# A Helical Minibinder Against a Hydrogenase Maturation Protease

A loop tyrosine marks one end of the site on this bacterial hydrogenase maturation protease, and both main helices of a 78-residue minibinder gather around it. Beyond it lie hydrophobic helical surfaces bordered by charged residues.

Target sequence: MLTIIGCGNLNRSDDAIGVIIAQRLQQYLAAYPHSHVQVYDCGTAGMEVMFQARGSKQLIIIDASATGSEAGAVFKVPGKELEALPEPSYNLHDFRWDHALAAGRKIFENDFPQEVIVYLIEAANLDFGWELSPAVKHSADLVFAEITAIIDR

Starting binder: MLEFIFKFLDELIEWKKRNRKLAKDLGFSKDEMKRFDEWMEMVVQLYLKGLTNLHKEYYGTDSIAETLKETFYENTKD

Here is the predicted structure of the unmutated complex.
């Protein structure tokens, strides 16, 4: 079982990238079914990452990053390097997939995926808006193609 | 500031209720549910402490701590 989860906010321009790719992958799987692959759009509900990942062998997470790198840069990071404990925060939507990774590993133990890869795409614009910047849109096409190659393997 | 603190407390209460219900609906084992409840309690303690610290920073006292705790647990009883 491969689980693919897109995270983000459709109202925040490039922060929508994970959700957009997940929705495209859902359409892909509707046309070309794979019974061992699941794709979820978790939006900003990061805790759902751990619930949806439960029982899968492999997990792919897709999200935006804001590191100061070149817009549209794609980072593939092993999920074992991306865990965070919760910190005091005044917005529960700040509960992100990295918190969900830490929780899921603790709660589910061996039922949590052993292979986790995180695709991070560097955002150019996180202001309120509904369009991807050109560099991010191009990288979305590349990541989509790479993930469909994984699905079709 | 008090309005913000109690609105966030309400959000935390609903967050716990919603996620615990989802765990039950997904059929967590007894051991998974125990570890989930322990993890949730750790998170709740961190946020209640955060709200107390915010109140202390803004108002100069941590006198709200017991009220936040009592309100949270009274409203999340099964």
């Amino acid at each position: 079982m491969l689980t693919i989860i897109g995270c983000g906010n459709l109202n925040r321009s490039d922060d929508a990238i994970g959700v957009i790719i997940a929705q495209r992958l859902q359409q892909y799987l509707a046309a070309y079914p794979h019974s061992h692959v699941q794709v979820y759009d978790c939006g900003t509900a990061g805790m759902e990452v751990m619930f949806q990942a439960r029982g899968s062998k492999q997990l792919i997470i897709i999200d935006a990053s804001a590191t100061g790198s070149e817009a549209g840069a794609v980072f593939k990071v092993p999920g074992k390097e991306l865990e965070a404990l919760p910190e005091p925060s005044y917005n529960l939507h700040d509960f992100r997939w990295d918190h969900a990774l830490a929780a899921g590993r603790k709660i589910f133990e061996n039922d949590f995926p052993q292979e986790v890869i995180v695709y991070l795409i560097e955002a150019a614009n996180l202001d309120f808006g509904w369009e991807l910047s050109p560099a991010v849109k191009h990288s979305a096409d590349l990541v989509f193609a790479e993930i469909t190659a994984i699905i079709d393997r | 500031m008090l309005e913000f603190i109690f609105k966030f407390l309400d959000e935390l209460i609903e967050w716990k209720k919603r996620n615990r219900k989802l765990a039950k609906d997904l059929g967590f084992s007894k051991d998974e549910m125990k570890r989930f409840d322990e993890w949730m309690e750790m998170v709740v303690q961190l946020y209640l402490k955060g709200l107390t610290n915010l109140h202390k920073e803004y108002y100069g006292t941590d006198s709200i701590a017991e009220t936040l705790k009592e309100t949270f647990y009274e409203n999340t009883k099964d």

Every structure and outcome here comes from computational prediction, not measurement. Each mutant makes one replacement in the best binder so far, the incumbent, and only improvements are carried forward.

## 1. Glutamate 32 to tyrosine

Binder Glu32, in the second helix, forms a salt bridge with target Arg54, touches Phe108 and lies near the like-charged Asp111. Versus the incumbent, the mutant is predicted to be a far weaker binder. It finds no reliable placement. Lost charge, added bulk or both may be responsible.

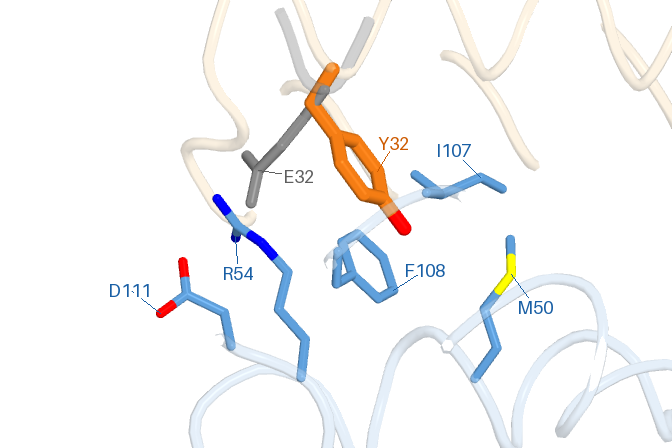
Glutamate 32 (gray) to tyrosine (orange), overlaid on the earlier pose, with target Arg54, Phe108 and Asp111 in blue. These views use one predicted model apiece and draw its polar contacts as dashes; the description keeps to bonds found in a majority of the models.

## 2. Phenylalanine 28 to aspartate

Phe28, in the loop between the binder's helices, rests against target Phe51, Arg54 and Phe108. Computed binding with aspartate is much weaker. The binding geometry becomes uncertain, plausibly because a carboxylate is costly to bury between aromatic rings, even beside an arginine.

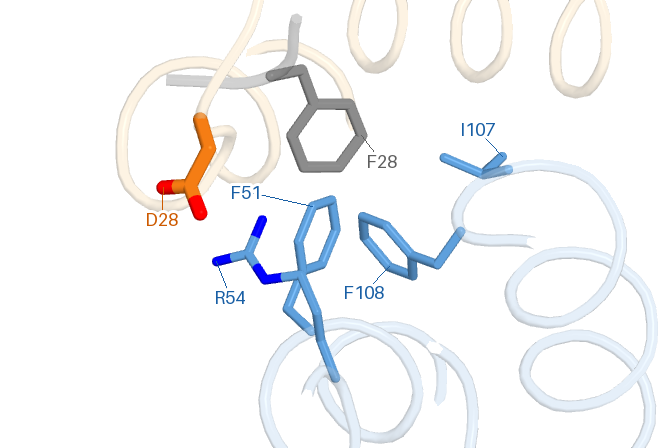
Phenylalanine 28 to aspartate, with target Phe51, Arg54 and Phe108.

## 3. Methionine 42 to lysine

Met42, in the binder's second helix, lies against target Pro86. The prediction flags a possible affinity loss. Lysine leaves the proline and only grazes target Leu85, suggesting that this nonpolar stretch prefers an uncharged partner.

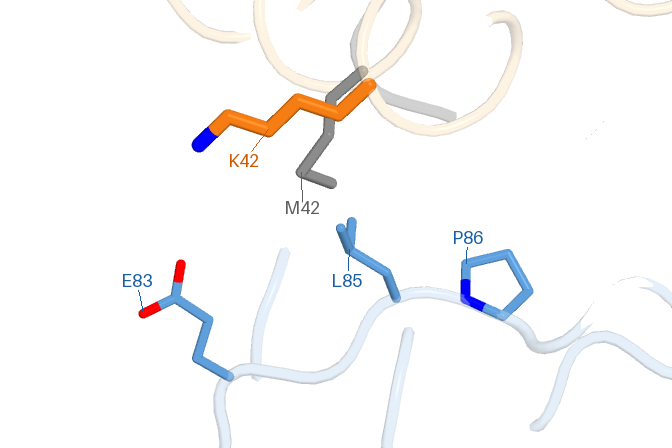
Methionine 42 to lysine, with target Leu85 and Pro86.

## 4. Phenylalanine 28 to leucine

A branched aliphatic chain replaces the binder ring that meets target Phe51, Arg54 and Phe108. The predicted result is a large improvement, and this mutant becomes the incumbent.

Leu28 retains Arg54 and Phe108, while binder Ala23 now reaches Phe51. Binder Trp39 shifts from target Met47 and Phe95 to Leu85 and Ala102, and binder Leu26 loses its backbone hydrogen bond to Arg54. A smaller hydrophobic residue may let the helices settle more comfortably.

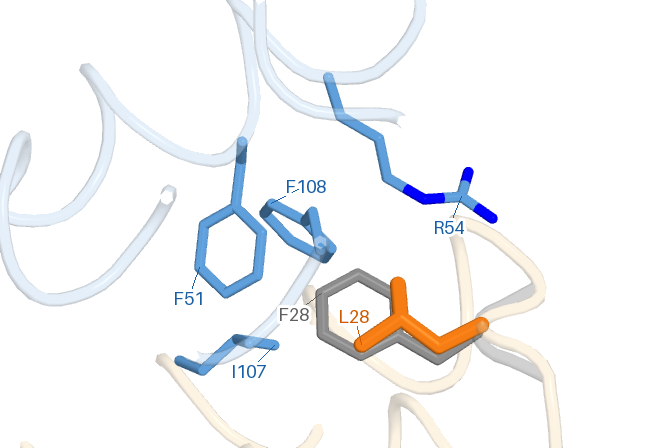
Phenylalanine 28 to leucine, with target Phe51, Arg54 and Phe108.

## 5. Arginine 35 to isoleucine

From the binder's second helix, Arg35 pairs with target Glu109 and hydrogen-bonds to the backbone of Lys106 and Ile107. Against the incumbent, the mutant is expected to be the weaker binder. Isoleucine touches Lys106 and Ile107, binder Trp39 loses Ile107, and binder Leu26 regains its bond to target Arg54. The missing polar links at position 35 probably outweigh that recovery.

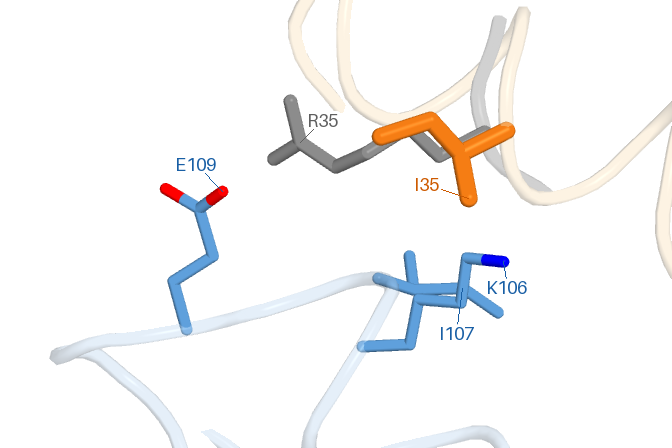
Arginine 35 to isoleucine, with target Lys106, Ile107 and Glu109.

## 6. Arginine 35 to asparagine

A short amide replaces the same arginine, which spans the target's backbone and Glu109. Computed binding is weaker. Asparagine keeps the hydrogen bond to target Ile107 but loses Lys106 and Glu109. Polarity alone seems insufficient without arginine's reach and charge.

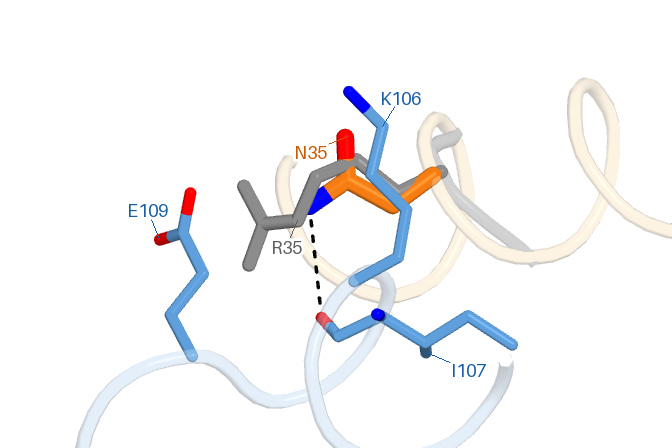
Arginine 35 to asparagine, with target Lys106, Ile107 and Glu109.

## 7. Glutamate 32 to glutamine

This replacement neutralizes binder Glu32, the partner of target Arg54 and Phe108, while preserving its shape. The prediction flags a possible large loss of affinity. No dependable pose emerges, so the broken salt bridge is a suspect that cannot be confirmed.

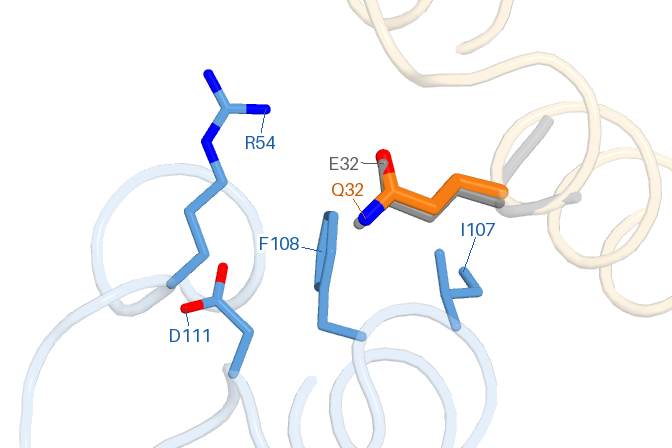
Glutamate 32 to glutamine, with target Arg54, Phe108 and Asp111.

## 8. Phenylalanine 8 to lysine

Phe8, in the binder's first helix, covers target loop residues Tyr90, Asn91 and Leu92. The modelled outcome is an improvement, and Lys8 joins the incumbent.

Lysine merely brushes Tyr90 and Asn91, but binder Tyr47 now contacts both and hydrogen-bonds to the Asn91 backbone. Binder Leu28 loses touch with target Arg54. The benefit may be indirect, with removal of the ring letting the target loop approach Tyr47.

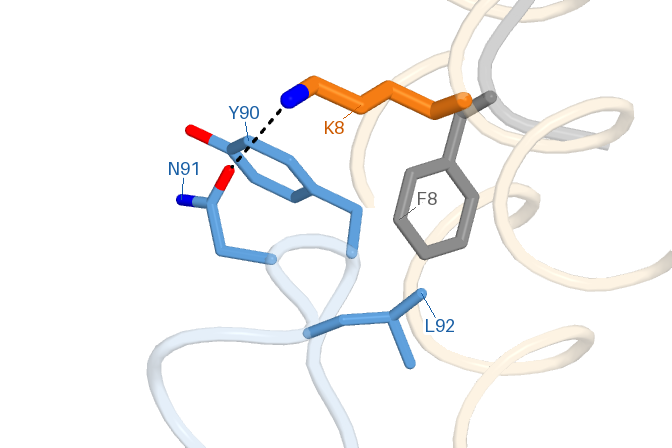
Phenylalanine 8 to lysine, with target Tyr90, Asn91 and Leu92.

## 9. Tyrosine 47 to phenylalanine

Tyr47, in the binder's second helix, lies along target Ser89 through Leu92 and bonds to the Asn91 backbone. Versus the incumbent, the mutant is predicted to bind more weakly. The ring keeps most of its neighbours but loses the hydrogen bond. That loss likely explains the result, despite a new salt bridge between binder Arg18 and target Glu48.

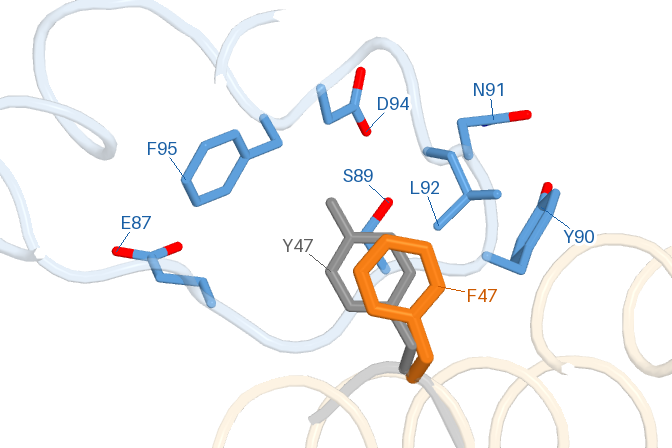
Tyrosine 47 to phenylalanine, with target Ser89 through Leu92.

## 10. Lysine 49 to glutamine

Lys49, in the binder's second helix, leans on target Pro88. Computed binding is essentially unaltered, and lysine stays. Glutamine meets the same proline, although binder Tyr47 no longer rests against target Asn91. The proline contact apparently needs no charge.

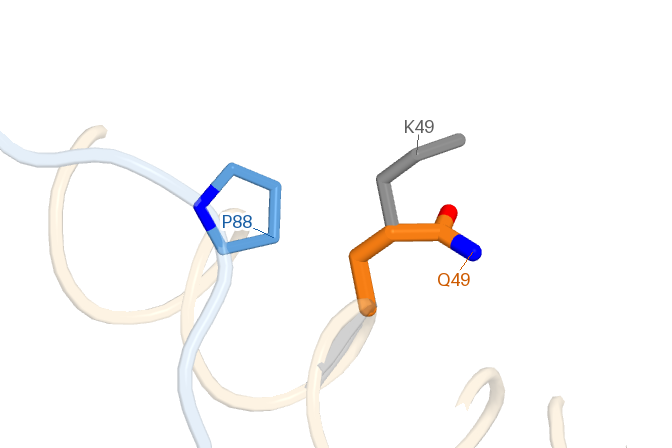
Lysine 49 to glutamine, with target Pro88.

## 11. Glutamate 32 to valine

A small hydrophobic residue replaces binder Glu32 beside target Arg54, Phe108 and Asp111. The prediction suggests little change in affinity, and glutamate is retained. Valine nestles against target Ile107 and Phe108.

The salt bridge thus appears dispensable, at least in this incumbent. Nonpolar contact and relief from Asp111 repulsion may repay its loss. Tyrosine and glutamine, tried in earlier incumbents, perhaps fit this spot too poorly to compensate.

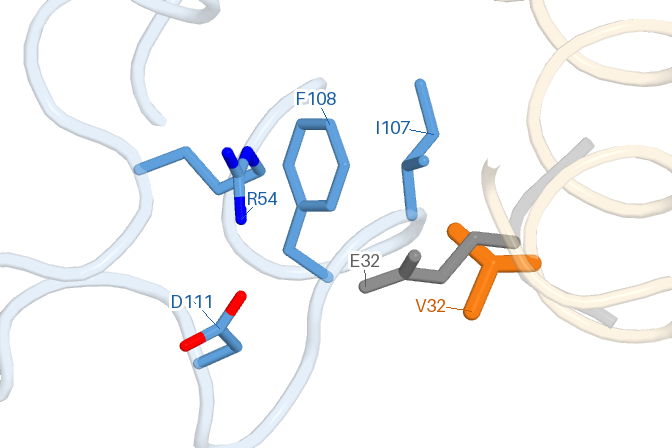
Glutamate 32 to valine, with target Arg54, Ile107 and Phe108.

## 12. Leucine 22 to arginine

Leu22, in the binder's first helix, touches target Phe51. The predicted result is an improvement, and Arg22 is carried forward. Arginine keeps Phe51 and adds a salt bridge to target Glu48, while binder Tyr47 eases away from target Asn91. A hydrocarbon stem with a charged tip seems well matched to a ring beside an acid.

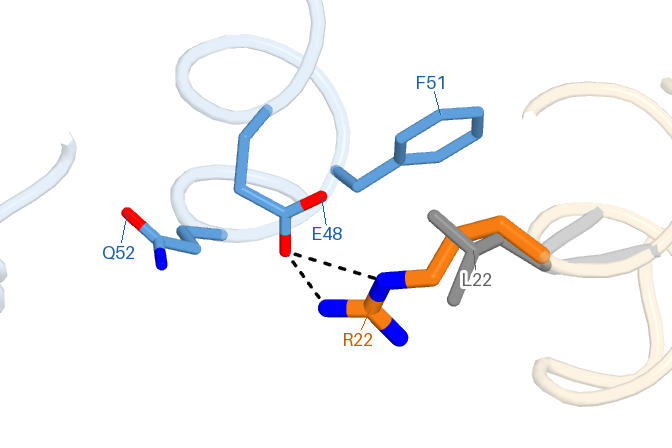
Leucine 22 to arginine, with target Glu48 and Phe51.

## 13. Arginine 22 to tryptophan

An indole replaces the binder side chain that engages target Glu48 and Phe51. Compared with the incumbent, the mutant is expected to be the weaker binder. Tryptophan spreads over target Glu48, Phe51 and Gln52, and binder Tyr47 regains target Asn91. Broader contact apparently cannot replace a polar bond to Glu48.

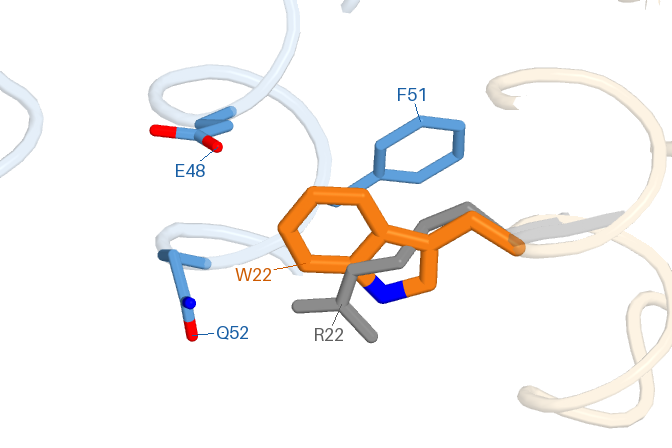
Arginine 22 to tryptophan, with target Glu48, Phe51 and Gln52.

## 14. Valine 43 to phenylalanine

Val43, in the binder's second helix, meets target Phe95. Computed binding is about the same, so valine remains.

The ring additionally reaches target Pro86 and Leu92, and binder Phe36 gains target Met47. However, binder Trp39 trades target Leu85 and Ala102 for Met47 and Phe95, and binder Arg35 loses its bond to target Lys106. Gains and losses may cancel.

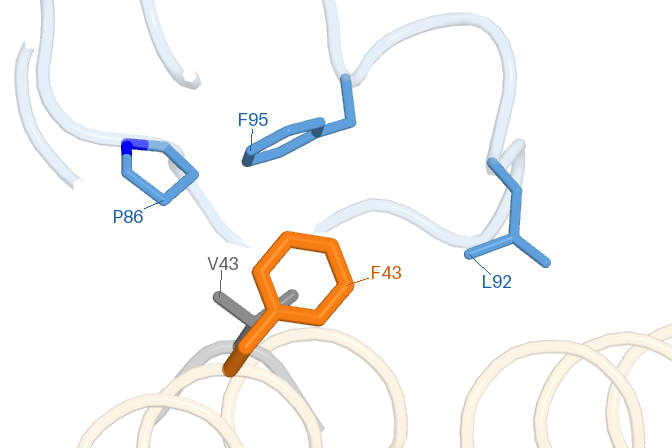
Valine 43 to phenylalanine, with target Pro86, Leu92 and Phe95.

## 15. Tyrosine 47 to threonine

Binder Tyr47 now touches target Ser89, Tyr90 and Leu92, with its hydrogen bond directed to the Phe95 backbone. The prediction flags a possible affinity loss. Threonine scarcely reaches the loop. Binder Trp39 and Val43 lose target Leu85 and Phe95 respectively, though binder Leu12 gains Leu92. A hydroxyl seems useful here only on a sufficiently long side chain.

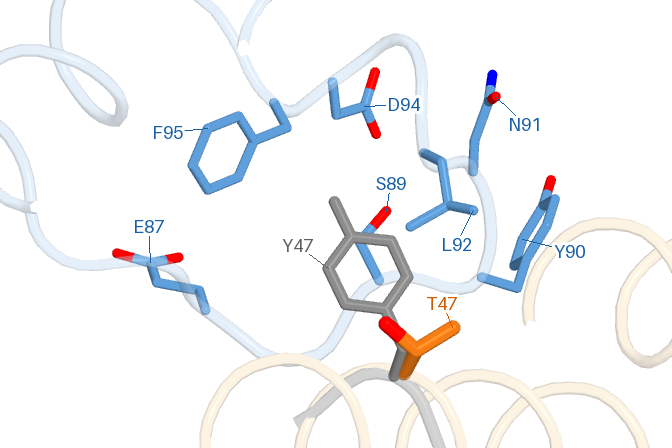
Tyrosine 47 to threonine, with target Ser89, Tyr90, Leu92 and Phe95.

## 16. Arginine 22 to histidine

An imidazole replaces the binder arginine paired with target Glu48 and lying against Phe51. The modelled change is roughly neutral, and arginine stays. Histidine keeps Phe51 and hydrogen-bonds to Glu48, suggesting that either kind of polar bond serves.

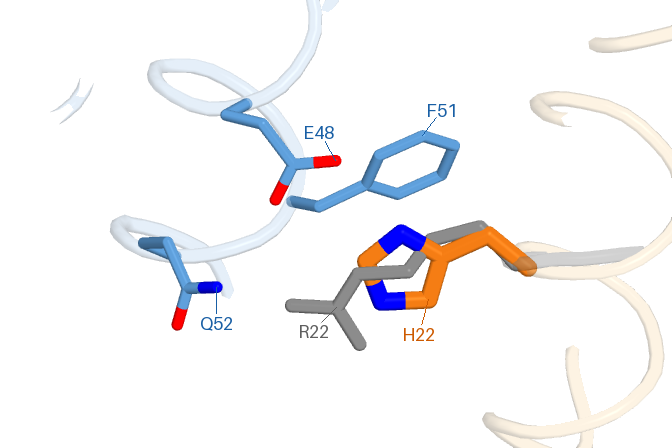
Arginine 22 to histidine, with target Glu48 and Phe51.

## What the target asks of a binder

The best design is mutant 12, which combines Lys8, Arg22 and Leu28 and is predicted to bind far better than the start.

Final binder: MLEFIFKKLDELIEWKKRNRKRAKDLGLSKDEMKRFDEWMEMVVQLYLKGLTNLHKEYYGTDSIAETLKETFYENTKD

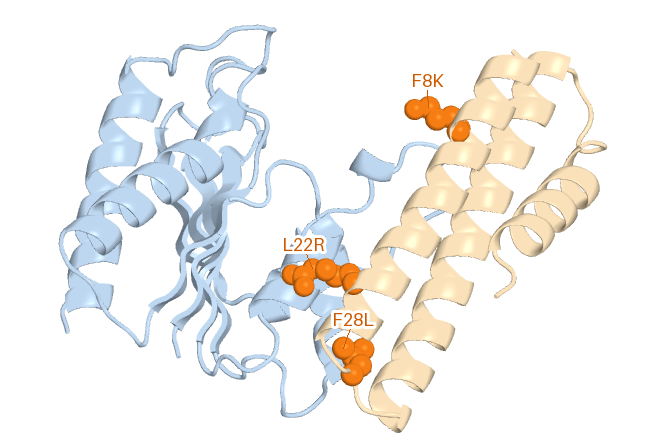
The final complex, with the target pale blue, the binder pale orange and the replaced side chains as orange spheres.

The modelled interface rests on a hydrophobic face, much of it never varied. Binder Phe4, Leu51 and Leu54 surround target Tyr90, while binder Trp15, Phe36 and Trp39 cover the target's helical surfaces.

Around this face, the predictions favor leucine at binder position 28, methionine over lysine at 42, and lysine over phenylalanine at 8. They also favor side chains that combine close contact with a polar bond: arginine or histidine at 22 for target Glu48, arginine at 35 for target Glu109 and the nearby backbone, and tyrosine at 47 for the target loop. Position 32 accepts glutamate or valine, while extra bulk at 43 and charge at 49 matter little.

The predictions argue most strongly against aspartate at 28 and tyrosine or glutamine at 32, and more moderately against giving up the polar bonds at 22, 35 and 47.